# Reading a nanobody interface with Chlamydia 5-formyltetrahydrofolate cyclo-ligase

The target is 5-formyltetrahydrofolate cyclo-ligase from Chlamydia.

Target sequence: MTDPKIEKSALRKLFISIRRDLSEERKHEASSAVASFVRSFSKESVVLSFVSFNHEIDMQEANRILIQKCTLALPKIDQENLYPVLIPSIDDLISVVHPKDPFSKQTPISSDKITHVLVPGLAFDQQGYRLGYGHGFYDRWLAQHPYPSIRTIGIGYCEQKIDRLPQESHDIPLSQIYLC

Starting nanobody, numbered sequentially along the chain: EVQLVESGGGVVQPGGSLRLSCAASGFTFSTNIMYWYRQAAGIERELIASIVNGGITYYVKSVKGRFTISRDNSENTMYLQMNSLRAEDTGLYYCAKRTVVFLYGGEPPQEPEIYWGQGTLVTVSS

Computed backbone of the complex, before any changes:
Amino acid sequence: MTDPKIEKSALRKLFISIRRDLSEERKHEASSAVASFVRSFSKESVVLSFVSFNHEIDMQEANRILIQKCTLALPKIDQENLYPVLIPSIDDLISVVHPKDPFSKQTPISSDKITHVLVPGLAFDQQGYRLGYGHGFYDRWLAQHPYPSIRTIGIGYCEQKIDRLPQESHDIPLSQIYLC
Amino acid sequence: EVQLVESGGGVVQPGGSLRLSCAASGFTFSTNIMYWYRQAAGIERELIASIVNGGITYYVKSVKGRFTISRDNSENTMYLQMNSLRAEDTGLYYCAKRTVVFLYGGEPPQEPEIYWGQGTLVTVSS
């Protein structure tokens, strides 16, 4: 039987290439869809989103909408842990995306106030599992905040769907997958 | 069809112990987070413990250190070992799972559904 870690490593290479090779039209369609999706959140939502990295689905417009509609938080990574920081304005978002001194002035927000977590990944399966980059930041955060009231939503391209991911003991399934 | 069947409830004195079981069928048990909830008379069901397939556990403060959740993926069964029981532990105990909602672009957000067992009654009284 193949070691899940070895199988995941091979799948990461595959899905990195799939995502990189998407046309600009597909990327634009997907970013527009996710922006439309977040418009449906309530004003009371406190959303831990993400800043797109590499060829991840572009969250720029979605994050602008979230600031205007509800409460936006973004993840700050220290060594091995993720913690949310409040992003109250477009200027704060710009300083995070194009940092000279990233997160130096952003206020931490308590994880128990988060209502929605938008989670990036390389692939997603129908059981709610996600293939990440191998650092475990989201899996550790999710394990510490297992409340059913937190809506955990994987965000990706339709091309990132897989029938079943290999699983490790620390993997945490998401409550929702949204593919564009 | 998802089925969750609790058993092991009963009447016990304060300080006593009980072990609850939840037999599951109709879904891939080993890939799902499983939950124990309880409901005292006149209040909403409350989460008390959860367990992921790899054994990572969570407990609410009121039961931490007294209750132990576990699972046997080969038998599709989850357990709750309850020790040092108190009168306030009296209630109907449910096992549960959540659905995963899979959406495509253009669809509005949907709430995941929670599947419940019928519950098993635990009464702690002298």
């Amino acid at each position: 039987m193949t070691d899940p870690k070895i199988e995941k490593s091979a799948l990461r290479k595959l899905f990195i290439s799939i995502r990189r090779d998407l046309s600009e039209e597909r990327k634009h369609e997907a970013s527009s869809a996710v922006a439309s999706f977040v418009r449906s959140f309530s004003k009371e939502s406190v959303v831990l989103s993400f800043v797109s990295f590499n060829h991840e689905i572009d969250m720029q417009e979605a994050n602008r909408i979230l600031i205007q509609k509800c409460t936006l938080a973004l993840p700050k990574i220290d060594q091995e842990n993720l913690y949310p920081v409040l992003i109250p304005s477009i200027d704060d978002l710009i300083s995070v995306v194009h940092p000279k001194d990233p997160f130096s002035k952003q206020t931490p927000i308590s994880s128990d106030k988060i209502t929605h977590v938008l989670v990036p990944g390389l692939a997603f399966d129908q059981q709610g599992y996600r293939l990440g980059y191998g650092h475990g930041f989201y899996d550790r955060w999710l394990a510490q905040h297992p409340y059913p009231s937190i809506r955990t939503i994987g965000i990706g391209y339709c091309e990132q769907k897989i029938d079943r991911l290999p699983q490790e003991s620390h993997d945490i399934p998401l409550s929702q997958i949204y593919l564009c | 069809e998802v089925q969750l069947v609790e058993s092991g409830g009963g009447v016990v004195q304060p300080g006593g112990s009980l072990r609850l079981s939840c037999a599951a069928s109709g879904f891939t048990f080993s890939t799902n987070i499983m939950y124990w909830y309880r409901q005292a008379a006149g209040i909403e069901r409350e989460l008390i413990a959860s367990i992921v397939n790899g054994g990572i556990t969570y407990y609410v403060k009121s039961v931490k250190g007294r209750f132990t959740i576990s699972r046997d993926n080969s038998e599709n069964t989850m357990y709750l070992q309850m020790n040092s029981l108190r009168a306030e532990d009296t209630g109907l105990y449910y096992c549960a799972k959540r659905t995963v909602v899979f959406l495509y672009g253009g669809e509005p957000p949907q709430e995941p559904e929670i599947y419940w067992g019928q519950g098993t009654l635990v009464t702690v009284s002298s």

All structures and effects on binding described here come from computational prediction, not from measurements at the bench.

## CDR3 along the target's strand

The first mutant carries V101R in the binder's CDR3, and it is predicted to be advantageous. V101 forms backbone hydrogen bonds with target S175 and I177 and rests against Q176. Arginine keeps the backbone pairing but gives up the Q176 contact. Elsewhere, binder L103 gains target F37 and binder Y58 gains target P148, while some other contacts lapse. Since arginine finds no new partner itself, the benefit may be indirect. V101R enters the working design.

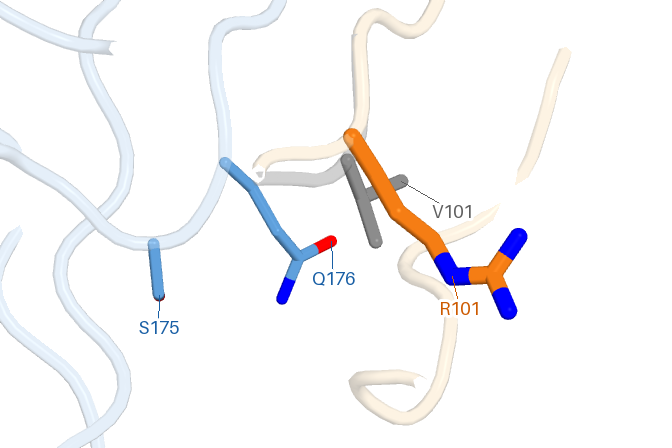
V101R beside target S175 and Q176, with the old side chain in gray, the new one in orange and target residues in blue. Only one of the repeated predictions is pictured each time, with dashes for its possible hydrogen bonds; the discussion ignores those that don't recur across predictions.

R101Q, at the same position, underperforms the working design in silico. Glutamine is also flexible and polar, and it preserves the backbone bonds to target S175 and I177. Arginine's charge or extra length may matter, but the contacts do not show how. R101 stays.

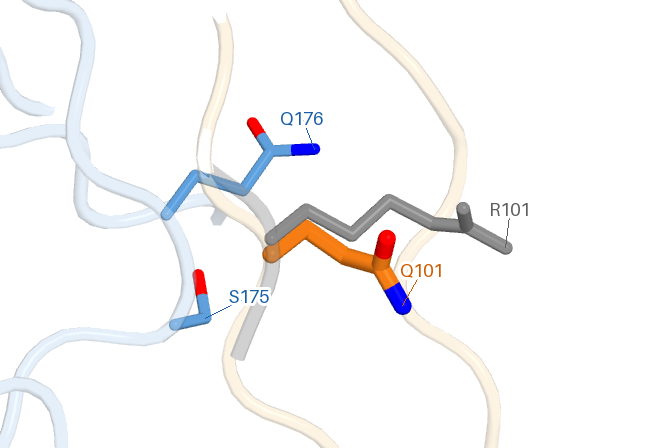
R101Q with target S175 and Q176.

One residue earlier, V100Y is computed to be strongly unfavorable. The binder's valine sits against the target loop at Q127 and the adjoining G128. With tyrosine, the nanobody cannot be placed reliably, so there are no new contacts to inspect. A large ring plausibly overfills a space suited to valine.

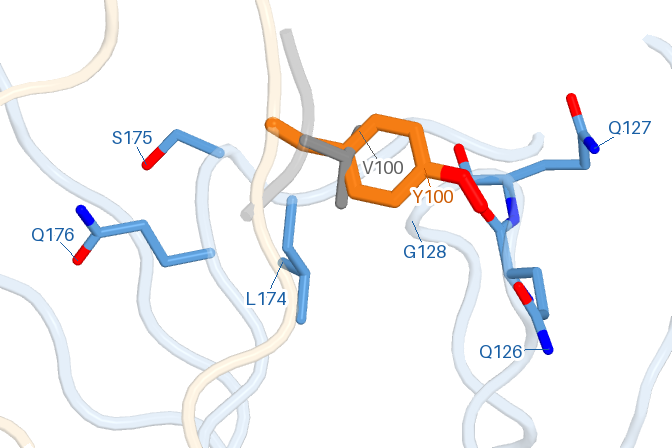
V100Y amid target Q126, Q127, G128 and L174 to Q176.

The L103Y mutant is expected to hurt binding severely. Binder L103 pairs its backbone with target I177 and L179 and lies against the aromatic F37 and Y178. The tyrosine version yields no trustworthy complex. Its longer, rigid side chain and polar tip may fit poorly against those rings, disturbing the backbone pairing as well.

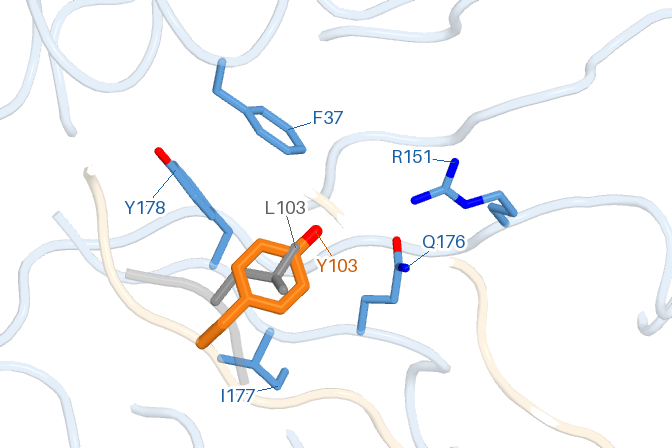
L103Y with target F37, R151, Q176, I177 and Y178.

R101F is heavily disfavored by the calculation. Valine, arginine and glutamine all support the backbone bonds to target S175 and I177, whereas phenylalanine leaves the binding arrangement uncertain. A bulky ring may be hard to accommodate beside the paired strands, although no clash can be identified without a dependable structure. The working design keeps arginine.

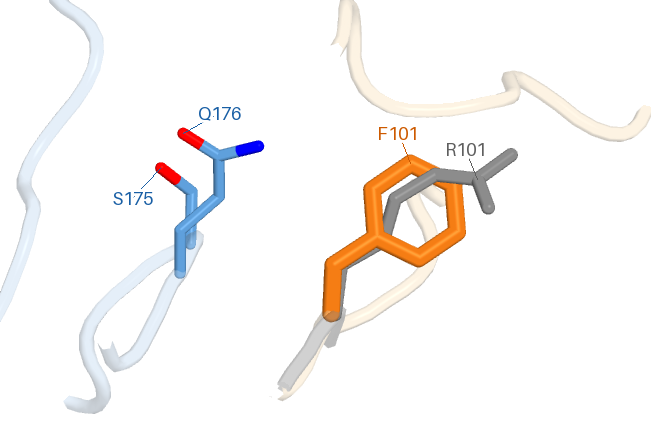
R101F next to target S175 and Q176.

## The flanks of the CDR3 strand

Farther along CDR3, Q110H is predicted to be very damaging. Binder Q110 hydrogen bonds to target Q176 through its backbone, and histidine does the same. The bond from binder G105 to target Y178 disappears, but this modest change does not readily explain so large a penalty. A preserved local contact is no guarantee of a preserved outcome.

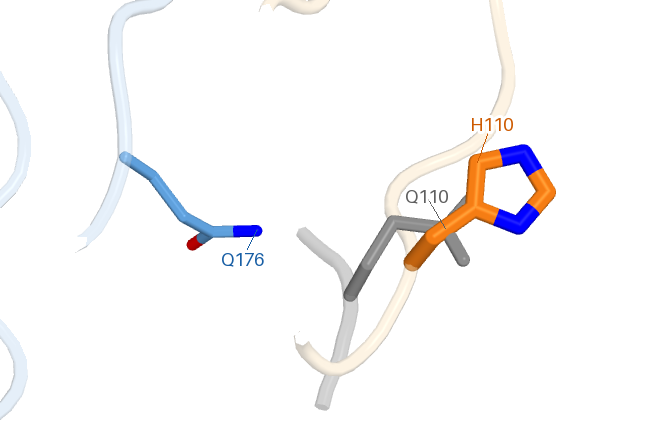
Q110H and target Q176.

P108R is predicted to be tolerated, performing about as well as the working design. The binder's proline only grazes F37 and S40 on a target helix, and arginine makes fuller contact with S40. Such a large chemical change with so little effect suggests a peripheral position. The edit is not carried forward.

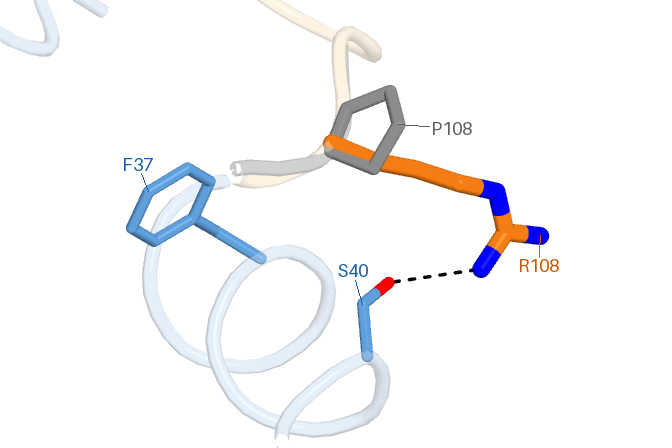
P108R near target F37 and S40.

The calculation is indifferent to T99N, near the start of CDR3. Threonine and asparagine alike only brush target S175. Binder V100 picks up contact with target S175, and binder L103 with target Q176, without any net advantage. The working design retains T99.

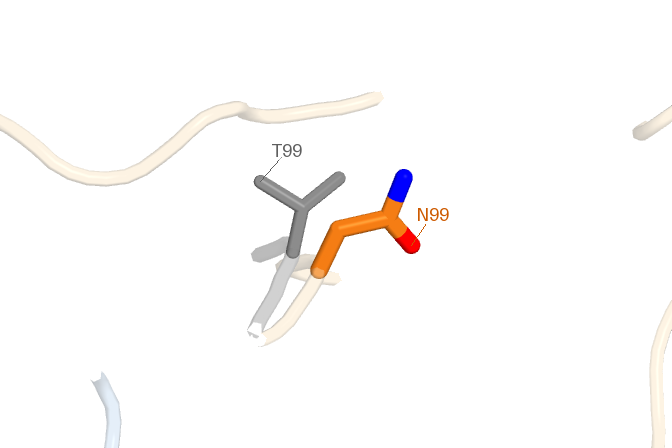
T99N, with no target residue near enough to be drawn.

## CDR2 and the neighboring CDR3 contacts

V52N, in CDR2, outperforms the working design in silico. The valine lies at the fringe of target D171, I172 and P173, making little contact. Asparagine reaches the backbone of target A143 with a hydrogen bond. Further bonds appear from binder N53 to the backbone of target D171, and from binder T31 to target Y129 and Q167. A small amide probably suits these accessible backbone groups better than a loosely seated hydrocarbon does. V52N joins V101R in the working design.

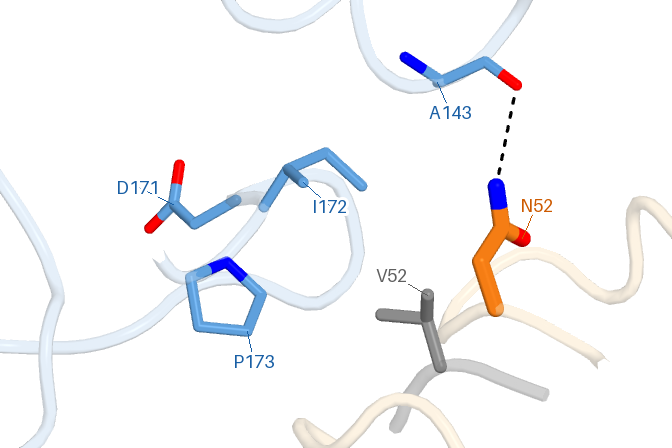
V52N with target A143, D171, I172 and P173.

Back in CDR3, F102K is expected to hurt greatly. Binder F102 nestles among target Q126, K161, I177 and L179, and replacing it leaves no credible docked arrangement. Lysine removes the broad ring that covers the hydrophobic I177 and L179, and it may also bring a positive charge uncomfortably near target K161.

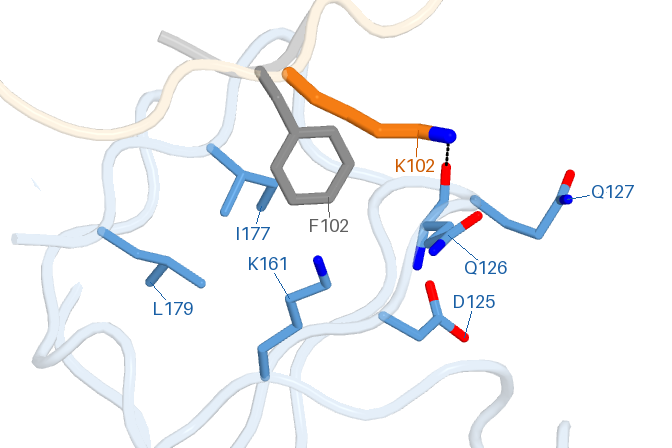
F102K among target D125, Q126, Q127, K161, I177 and L179.

The P112E mutant, toward the end of CDR3, underperforms by a wide margin in silico. Proline touches target R151. Glutamate keeps that contact, adds a salt bridge to it and also reaches target S175. Meanwhile, binder L103 loses target Q176, and binder G105 trades its bond with target Y178 for one with L179. Proline's rigidity may help shape the loop, and the new charge pair evidently does not offset whatever is lost. P112 stays.

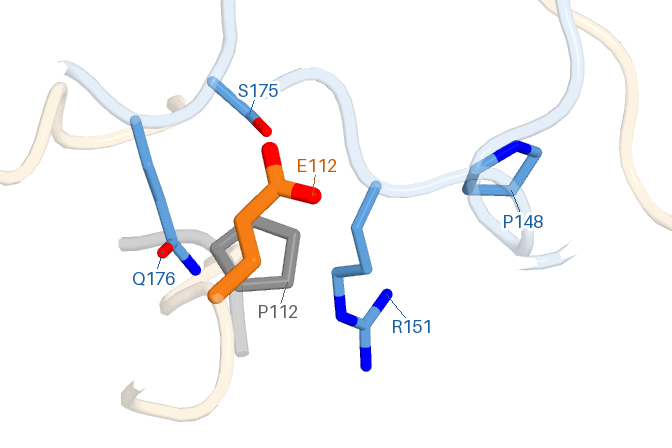
P112E with target P148, R151, S175 and Q176.

In CDR2, N53S is computed to be roughly neutral. Asparagine's hydrogen bond to the backbone of target D171 goes, and the shorter serine only skims A143 and I172. CDR1 contacts shift too, with binder T28 replacing T31 as a hydrogen bond partner of target Q167. These polar contacts appear interchangeable to a degree. The working design keeps N53.

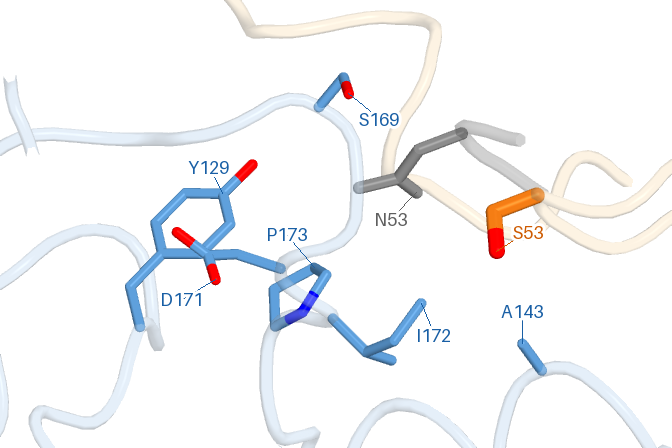
N53S near target Y129, A143, S169, D171, I172 and P173.

F102N is predicted to be highly damaging. As with lysine, the complex becomes uncertain once the binder's ring no longer lies against target Q126, K161, I177 and L179. Asparagine is uncharged, so repulsion from K161 cannot explain both mutants. The likelier shared cause is the loss of a large hydrophobic side chain.

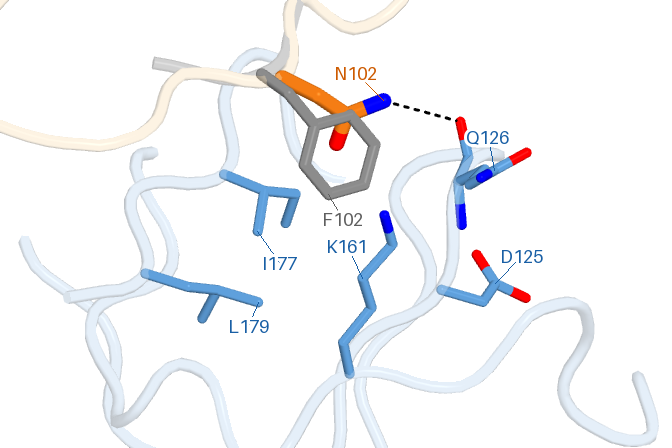
F102N surrounded by target D125, Q126, K161, I177 and L179.

## CDR3 from tip to base

G105P is strongly favored by the calculation. In the working design, the binder's glycine offers only a backbone hydrogen bond to target Y178. Proline gives that up and sets its ring against target A33, Y178 and C180, a largely nonpolar patch where helix meets strand. It probably fills space that glycine leaves empty, and may stiffen the loop as well. Hydrogen bonds rearrange farther away: binder Y35 gains one to the backbone of target Y147, for example, while binder N53 loses its bond to target D171. G105P is carried forward with V52N and V101R.

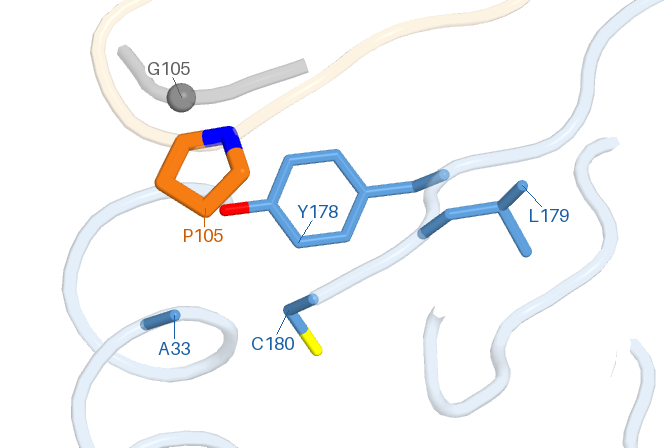
G105P with target A33, Y178, L179 and C180.

At the base of CDR3, R98E is computed to be unfavorable. Arginine lies along target Y147 and S175 and hydrogen bonds to the backbone of P173 and L174. Glutamate manages only a hydrogen bond to S175. It is shorter and its charged side chain cannot donate to backbone carbonyls, which likely accounts for the decline. R98 is retained.

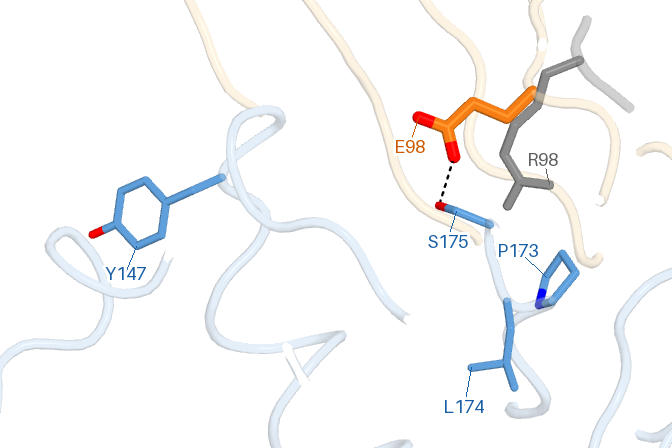
R98E beside target Y147, P173, L174 and S175.

The R101I mutant is expected to hurt. Backbone pairing with target S175 and I177 survives, but neighboring binder V100 loses contact with target S175 and Q176, and binder Y35 loses its bond to target Y147. Isoleucine branches close to the backbone, like the original valine. Taken together, the variants suggest a preference for a long, flexible, positive side chain here, though no direct contact accounts for it.

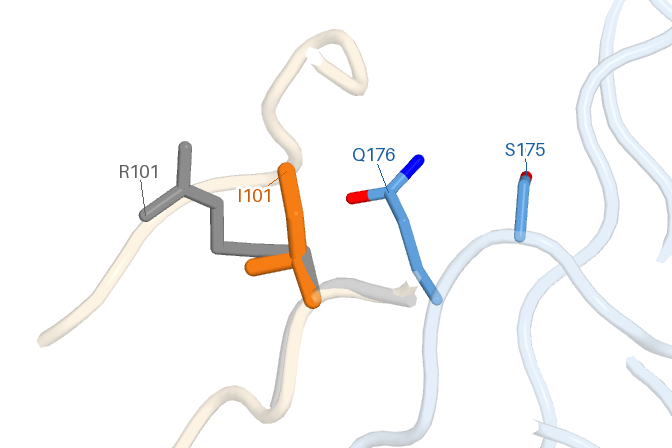
R101I alongside target S175 and Q176.

V100N falls far below the working design in silico. The binder's valine now fits among target Q127, G128, S175, Q176 and I177. Asparagine touches only Q127, forming a hydrogen bond to its backbone. Since asparagine is close to valine in size, polarity or shape is the probable problem. Read alongside V100Y, this points to a site that needs something both compact and nonpolar.

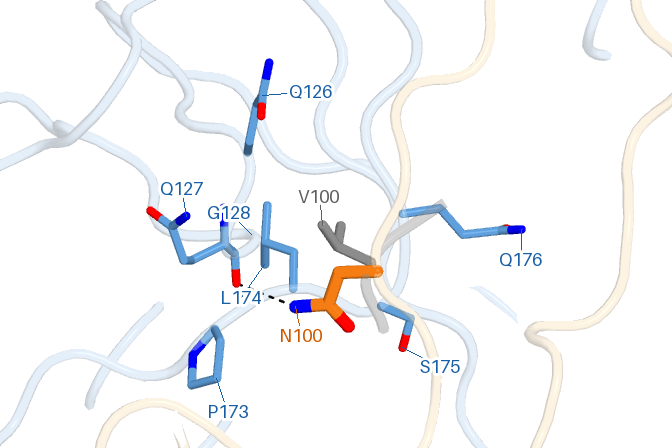
V100N between target Q126 to G128 and P173 to Q176.

## The CDR2 turn

G54N is sharply disfavored by the calculation. The binder's glycine hardly meets target S169, and asparagine makes only glancing contact with S169 and H170. Nearby, binder N52 loses its bond to the backbone of target S169, and binder T31 loses contacts with target Q127 and Q167. Glycine may permit a turn geometry that positions these neighbors, but the local contacts alone do not explain the size of the effect. G54 stays.

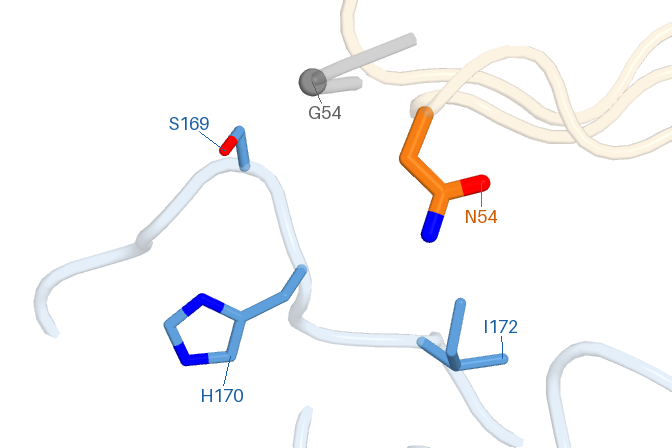
G54N near target S169, H170 and I172.

## The whole interface

The best design overall combines V52N, V101R and G105P. It far outperforms the starting nanobody in silico, and its interface is predicted with confidence.

Final sequence: EVQLVESGGGVVQPGGSLRLSCAASGFTFSTNIMYWYRQAAGIERELIASINNGGITYYVKSVKGRFTISRDNSENTMYLQMNSLRAEDTGLYYCAKRTVRFLYPGEPPQEPEIYWGQGTLVTVSS

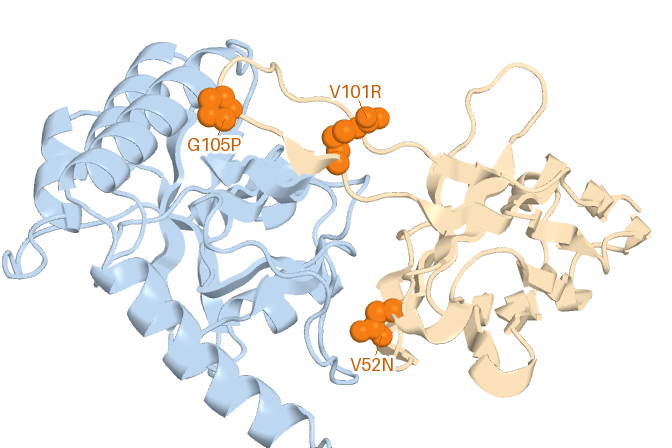
The final complex, with the target in pale blue, the binder in pale orange and side chains that differ from the start as orange spheres.

The predictions favor a binder whose CDR3 pairs its backbone, at positions 101 and 103, with target S175, I177 and L179, supported by closely fitted nonpolar side chains. They prefer compact valine at binder position 100, phenylalanine at 102 over target I177 and L179, leucine at 103 against target F37 and Y178, and proline at 105 against target A33, Y178 and C180. Arginine is the best of the residues tried at 101.

Around this core, the predictions favor side chains that hydrogen bond to the target's backbone, namely binder R98 and N52, along with keeping G54, Q110 and P112. Binder positions 53, 99 and 108 each accept the one alternative tried, without gain.

The calculations argue against aromatic replacements at binder positions 100, 101 and 103, polar replacements at 100 and 102, and charge reversal at 98. They also caution against judging an edit by one attractive new bond: both V100N and P112E gain a polar interaction, yet both are predicted to be very damaging.